The target is the DUF5053 domain-containing protein from Bacteroidaceae, and the binder is an 81-residue minibinder.

Target sequence: METEKIKVSVNQGLPMIAEMIKFKYVTDYIGKSSSWIYHKMNHETTTTTSKGFSQSDIDLLNTVFKEIGEKLLSTRISSVESDDIIESRQKIVSQIKELSKVICMPYIYINKLGKNITWYKKRMSCPEKYRFKDEEITLFNMSIVEIGNKLLSIELTL
Starting binder sequence: HEFDFENPKLKKLLKEYSDVEIEEVALFKDEETGNPLLLVIFKDEMVIAVFVNKDGKIKHAFPMDYEEAKDLIKEGKEKQQ

Folding the sequences together gives this model.
């Protein structure tokens, strides 16, 4: 069943996406500076006649967000069986670290898991002492899918 | 400048960070509109980005990647020449 698209103005849609996705990943993909999108966002929200986002910019962004959304729907943090429990935890940390290049992790660990940065940093930096519980990894994976679906459901417009 | 603290996501983020020392605060202004973008960078590398209206009210607030924030600050300092 195809998810119904929601058309959202670029000035309302981009701040919502910015909570979930690192825009550095987006700007690297399209060959722009990391500041390009934030300057356009700031400019666009203050004037109706400004040289903010062009239709070409919006088409590019919609294409990139669709591609990111589709990739996230096929991405999961997998438990890897190992005789060494610390190695298993390190593999989970490595997968989350790779995802953090795309996903704003506070969106997941604060908003979806109800945790804080201390909880997150301990598990990312000291897996020999702190682990992600199975139910926390499940919630993490559900959140990745949720982000993917949100990106696929939105169409940015002028 | 007074900030609009009615944003529940911003309130939650600020409450979680009330005990964390700030590393850096940077202010950028849109040259055409004068609207500020405020970056609050914490010692543990959390960054809160705040877009603010001319009225001093918060338009948007969200977490930002630490390296993005540092790049924006570096870019802004280069333009001050």

Every structure and every binding outcome described here is the product of computation; none has been measured.

Step 1 makes two mutations in the starting binder, T to R at position 33 and F to E at position 62. The pair ranks lower than the start, which remains the template. T33 sits in a loop and F62 in the fourth strand. The model settles on no single arrangement of the complex, either before or after the change, so there are no dependable contacts to compare. Trading a large aromatic ring for a charged side chain at position 62 is a drastic change and may be part of the cause, but T33R came with it and the two can't be separated.

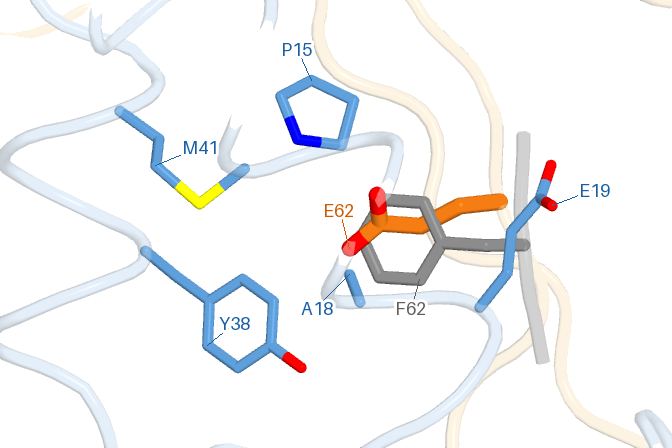
Close-up of F62E, with the old side chain in gray, the new one in orange and target residues P15, A18, E19, Y38 and M41 in blue. These views use one predicted model apiece and draw its polar contacts as dashes; the text goes by what most predictions agree on, which may be fewer bonds.

Step 2 makes one mutation in the template, E to K at position 31. It ranks higher, so K31 is carried forward. The residue lies in the loop after the first strand, and the mutation reverses its charge. The model now has a settled pose to read, which it lacked before, yet K31 itself holds on to nothing on the target. The contacts therefore don't explain the gain. An effect of charge acting over a distance is possible, but nothing here demonstrates it.

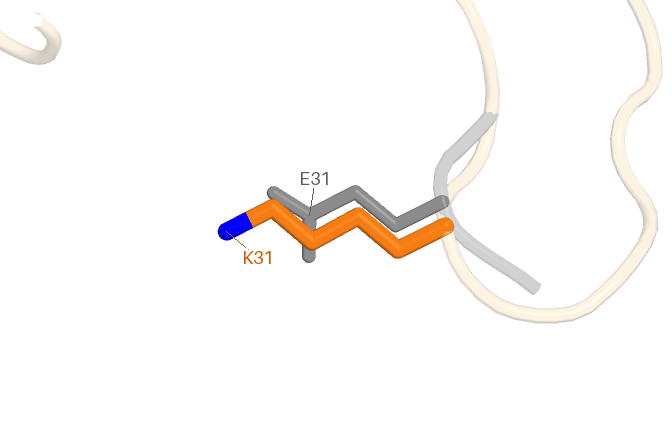
Close-up of E31K, where no target residue is close enough to be drawn.

Step 3 pairs Y to D at position 17 with F to H at position 62. The double mutant is less likely to bind, by the model, and the template stays as it was. In the template, F62 lies against the target's A18, Y38 and M41. H62 keeps A18 and Y38 but loses M41, probably because histidine is smaller and more polar than phenylalanine. Y17, in the first helix, only grazes the target's I117, and D17 does the same. The visible loss is thus at position 62, though a contribution from Y17D can't be excluded.

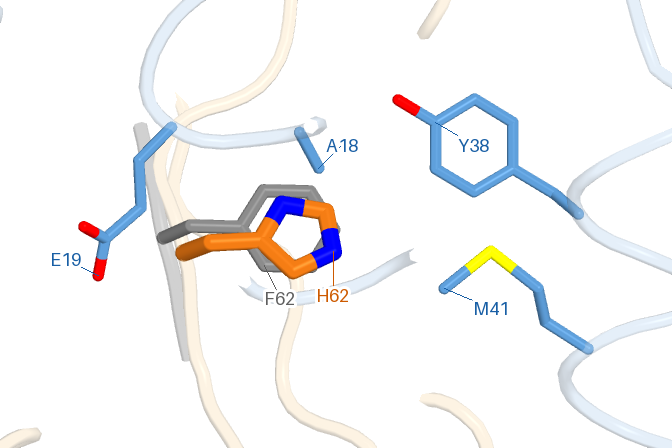
Close-up of F62H beside target residues A18, E19, Y38 and M41.

Step 4 changes N to Q at position 35 and F to Y at position 51. This version falls far below the template in silico and is not kept. N35, in the second strand, is a busy residue: its backbone hydrogen-bonds to the target's N42, its side chain bonds to the backbone of N42 and also to E44, and it rests against N42 as well. F51, in the third strand, covers Y38, M41 and N42. With both mutated, the model finds no settled pose. Glutamine is longer than asparagine and tyrosine adds a polar hydroxyl, so either could disturb a close fit; the step doesn't show which matters more.

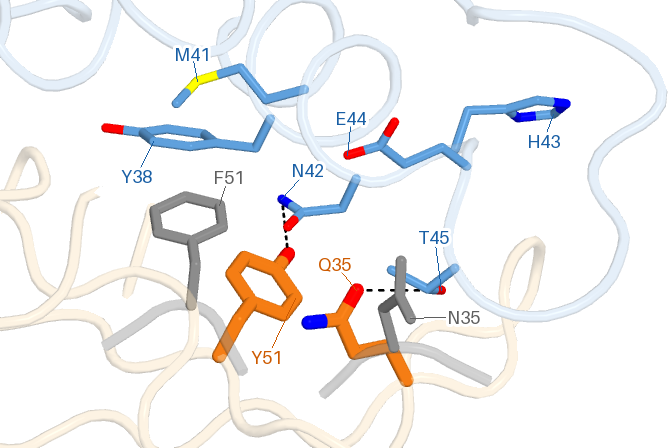
Close-up of N35Q and F51Y, with target residues Y38, M41, N42, H43, E44 and T45.

Step 5 tries F to H at position 28 together with M to V at position 64. It ranks much lower than the template, which is retained. Before the change, F28 in the first strand lies against the target's H39, while M64, in the loop after the fourth strand, lies against Y38. Afterwards the predicted pose is lost, and the new side chains have no reliable contacts to describe. Both replacements are smaller than the originals, so a loss of packing surface is a reasonable inference, with the blame unassigned between them.

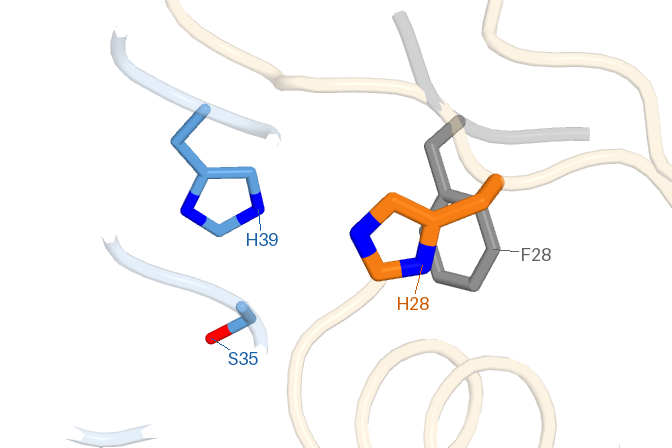
Close-up of F28H near target residues S35 and H39.

Step 6 combines M to T at position 46 with D to E at position 55. The result underperforms the template by a wide margin in silico, and neither mutation is kept. M46, in the third strand, makes light contact with the target's Y109, I110 and I117. D55 sits in a loop and has no lasting contact with the target. Once again the mutant has no settled pose. Threonine is shorter and more polar than methionine, so it probably suits this greasy patch less well, but D55E was changed at the same time and is not cleared.

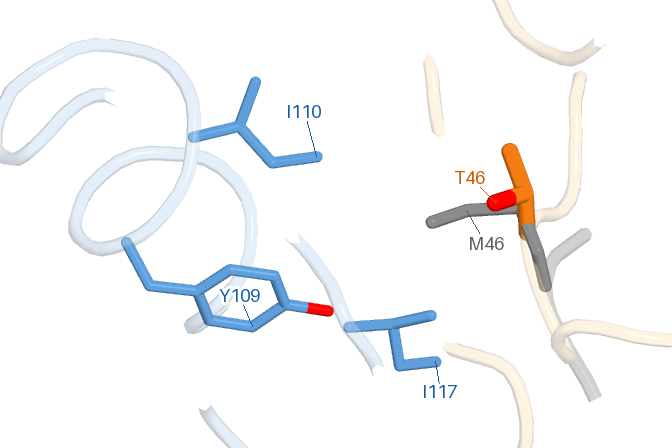
Close-up of M46T facing target residues Y109, I110 and I117.

Step 7 swaps L for M at position 37 and K for R at position 70. The pair ranks lower, and the template is unchanged. L37, in the second strand, lightly touches the target's Y38 and N42; M37 touches only N42. K70, in the second helix, makes no steady contact, and neither does R70. Elsewhere, the binder's P63 comes to rest against the target's E19, which evidently doesn't compensate. Both swaps are conservative, and one faint lost contact is a thin explanation for the drop.

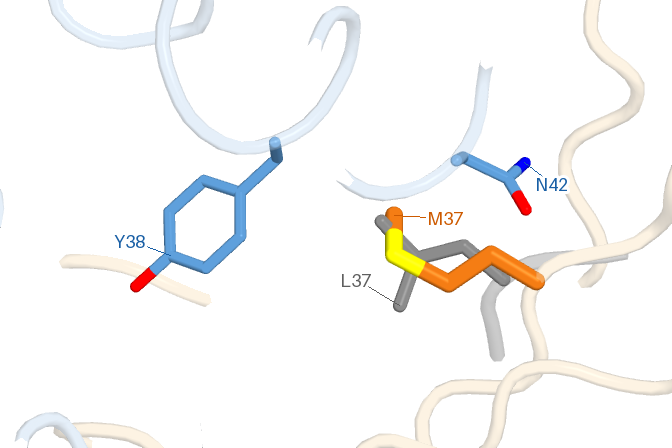
Close-up of L37M with target residues Y38 and N42.

Step 8 mutates two neighbours in the second helix, D to Y at position 71 and L to D at position 72. The double mutant is far less likely to bind, by the model, so the template holds. L72 had been lying against the target's S35 and Y38, while D71 merely brushed K24. After the change no settled pose remains. An acid in place of leucine puts a charge where a greasy side chain had been packed, a plausible reason for the collapse, although D71Y also removes a negative charge near K24.

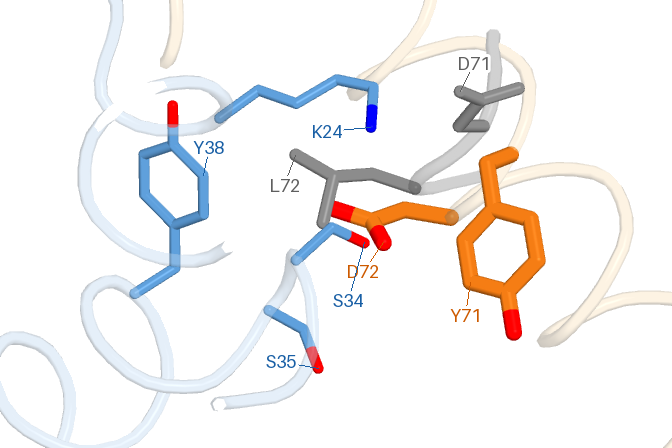
Close-up of L72D and D71Y, with target residues K24, S34, S35 and Y38.

Step 9 brings E to R at position 32 and E to L at position 45. It ranks far below the template and is set aside. E32, in the loop between the first two strands, lies against the target's H43 and K51. E45, in the third strand, forms a salt bridge with K121. The mutant has no settled pose. Each mutation removes a negative charge that sits near a target lysine, and R32 goes further by bringing a positive charge towards K51. That fits the large loss, but the two effects arrive together.

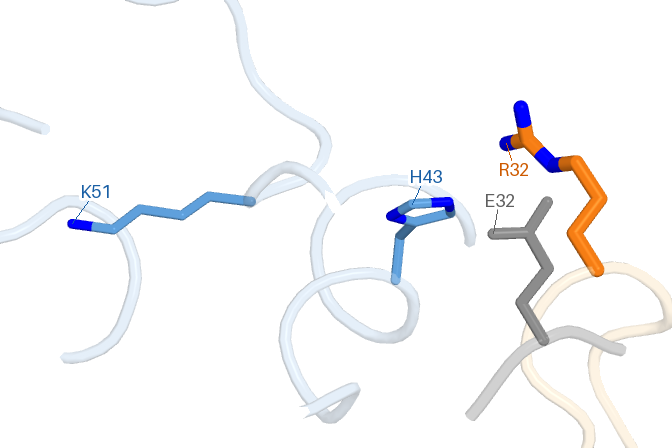
Close-up of E32R near target residues H43 and K51.

Step 10 makes two mutations, E to D at position 23 and P to S at position 36. The new version outperforms the template in silico, and both mutations are carried forward. Position 23, in the first strand, has no steady target contact with either acid. Position 36, in the second strand, changes more: P36 only grazes the target's N42, whereas S36 forms a backbone hydrogen bond to it. Proline's backbone is less able to hydrogen-bond than serine's, so P36S is the likelier contributor. F28 also gains a backbone hydrogen bond to N42, K59 a salt bridge with E44, and F62 a contact with E19.

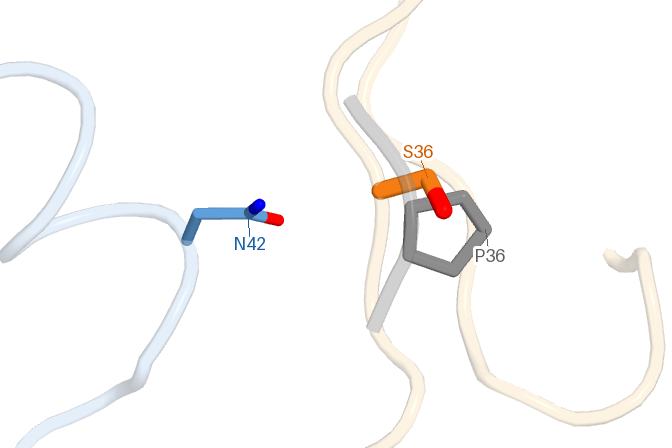
Close-up of P36S beside target residue N42.

Step 11 makes a single mutation, H to W at position 60. It ranks far lower, and H60 stays in the template. This one is instructive because the new side chain gains contacts. H60, in the fourth strand, lies against the target's P15; W60 keeps P15, adds N11, M41 and T45, and hydrogen-bonds to the backbone of N11. Meanwhile F28 and S36 lose their backbone hydrogen bonds to N42, and N35 no longer rests against N42, though it picks up a hydrogen bond to T45. The likely reading is that tryptophan's bulk shifts the binder, costing it more than the ring brings.

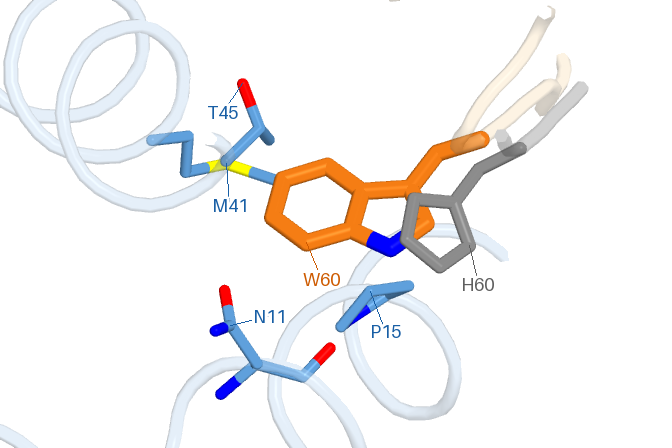
Close-up of H60W with target residues N11, P15, M41 and T45.

Step 12 changes K to E at position 9 and E to Y at position 16, both in the first helix. The double mutant ranks higher and becomes the template. Neither original residue has a steady target contact. E9 still has none, but Y16 lies against the target's I110 and hydrogen-bonds to N111. Tyrosine offers both a greasy ring and a polar hydroxyl, which suits that mixed pair. Neighbouring Y17 now rests against I110 too, K59 against E44, and E68 against S34. The contacts favor E16Y as the source of the gain, without ruling out help from K9E.

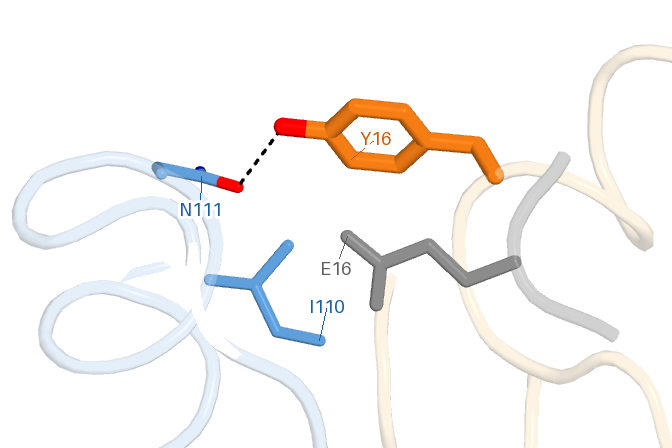
Close-up of E16Y with target residues I110 and N111, the old binder laid onto the new pose.

Step 13 returns to position 37 with L to M, now joined by D to E at position 71. The outcome is level with the template, which is kept. M37 preserves the backbone hydrogen bond to the target's N42 and shifts its packing from N42 to Y38. E71 just reaches K24, where D71 has no steady contact. Leucine and methionine are both greasy and similar in size, so a near-even exchange is unsurprising.

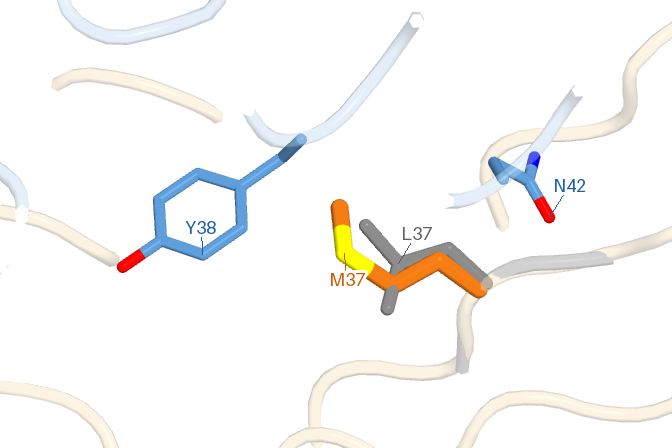
Close-up of L37M with target residues Y38 and N42.

Step 14 replaces F with L at position 62 and E with I at position 75. It is much less likely to bind than the template, by the model, and is dropped. F62 spans the target's P15, A18, Y38 and M41; L62 holds only P15, as might be expected of a smaller side chain without a ring. In the second helix, E75 loses its hydrogen bond to S35, which isoleucine's side chain can't replace. L37 also loses its backbone hydrogen bond to N42, while M46 gains contact with P106. Both mutations have visible costs.

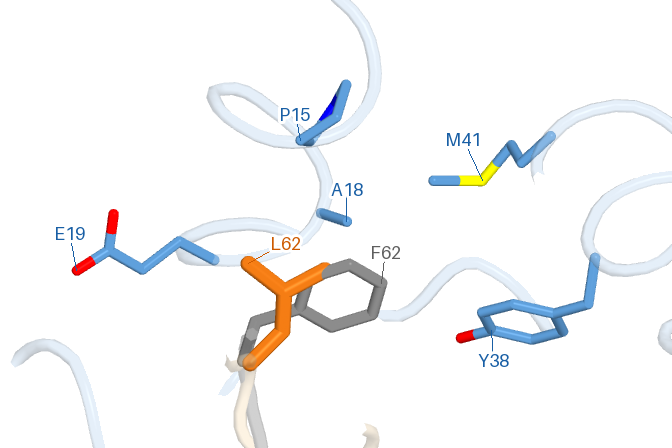
Close-up of F62L amid target residues P15, A18, E19, Y38 and M41.

Step 15 tests Y to I at position 16 and D to E at position 65. The pair underperforms in silico, so Y16 and D65 remain. I16 only brushes the target's I110 and has no hydrogen bond to N111, as expected of a side chain with no polar group. E65, in the loop before the second helix, still lies against K22 but loses the salt bridge D65 made, even though its charge is the same. K59 also leaves E44, and F62 leaves P15. The drop can't be pinned on one mutation.

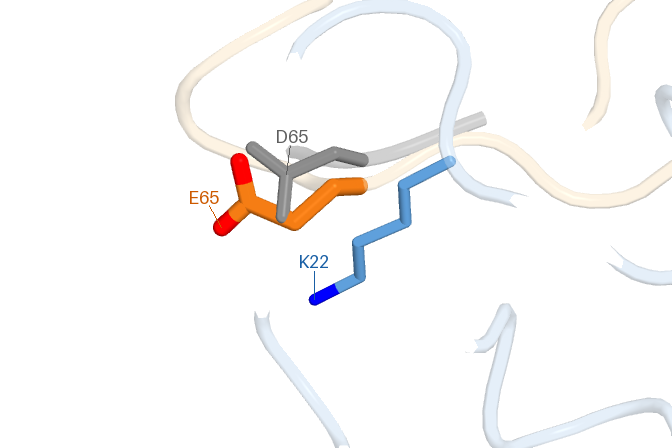
Close-up of D65E beside target residue K22.

Step 16 changes H to G at position 1 and, once more, D to E at position 71. The model ranks it on a par with the template, which stays. Neither position has a steady target contact before or after, which is consistent with so little effect. K59 stops resting against the target's E44, with no evident penalty.

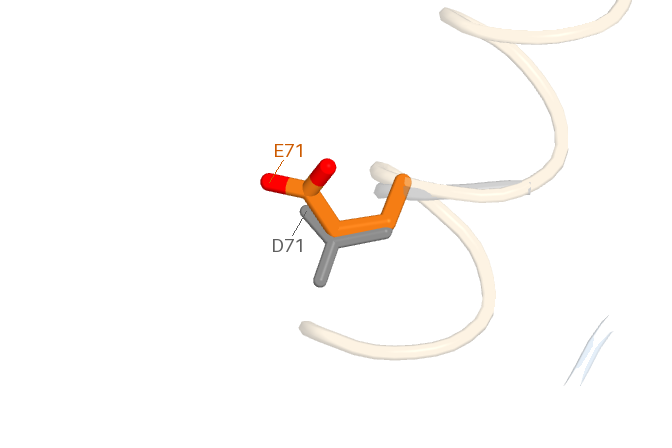
Close-up of D71E, where no target residue is close enough to be drawn.

Step 17 makes one mutation, K to Y at position 29 in the first strand. It comes out essentially equal to the template, and K29 is kept. The lysine barely meets the target's N42, and the tyrosine has no steady contact at all. K59 again loses its packing on E44. Little was held at this position, so little is lost.

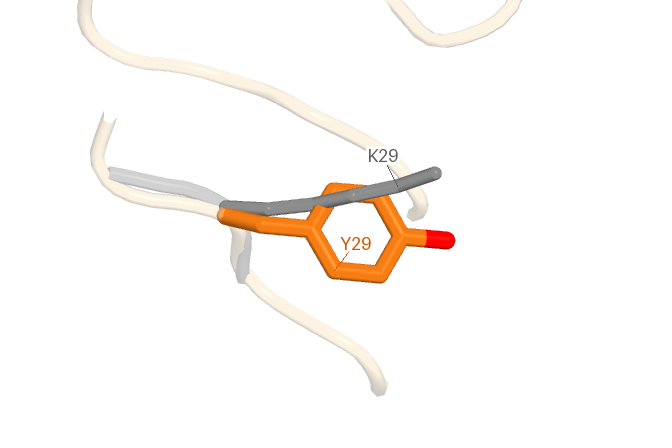
Close-up of K29Y, where no target residue is close enough to be drawn.

The best design overall is therefore the template from step 12, which carries K9E, E16Y, E23D, E31K and P36S. It ranks far higher than the starting binder, and its predicted interface is well defined.

Final binder sequence: HEFDFENPELKKLLKYYSDVEIDEVALFKDKETGNSLLLVIFKDEMVIAVFVNKDGKIKHAFPMDYEEAKDLIKEGKEKQQ

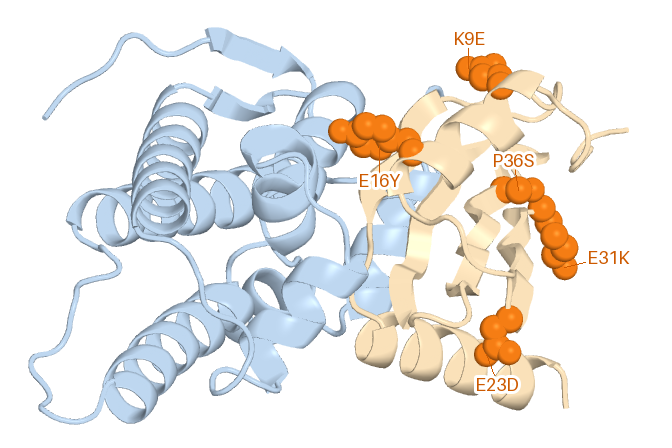
The whole final complex, with the target in pale blue, the binder in pale orange and the side chains that differ from the start as orange spheres.

What the predictions favor against this target is a greasy core framed by well-placed polar and charged contacts. At the core, position 62 wants phenylalanine against P15, A18, Y38 and M41: E, H and L all rank lower there, though each came with a second mutation. F28, M46, F51, M64 and L72 also supply greasy surface, and the paired changes that touched them all fared badly. Position 37 accepts leucine or methionine with less certainty, since the swap accompanied one drop and one tie.

Around N42, the predictions favor asparagine at 35 and a residue at 36 whose backbone can hydrogen-bond, as serine's does and proline's did not. On the first helix, tyrosine at 16 appears to suit I110 and N111 better than glutamate or isoleucine. Acids belong opposite the target's lysines: E32 by K51, E45 by K121 and D65 by K22, where the shorter acid looks preferable. E75 is worth keeping for its hydrogen bond to S35.

The things to avoid are charge or added polarity in the greasy core, loss of negative charge beside those lysines, and bulk at position 60, where tryptophan alone brings a large predicted loss despite its extra contacts. K31 is favored for reasons the contacts don't reveal, while positions 1, 29 and 71 tolerate at least the modest changes that ended level.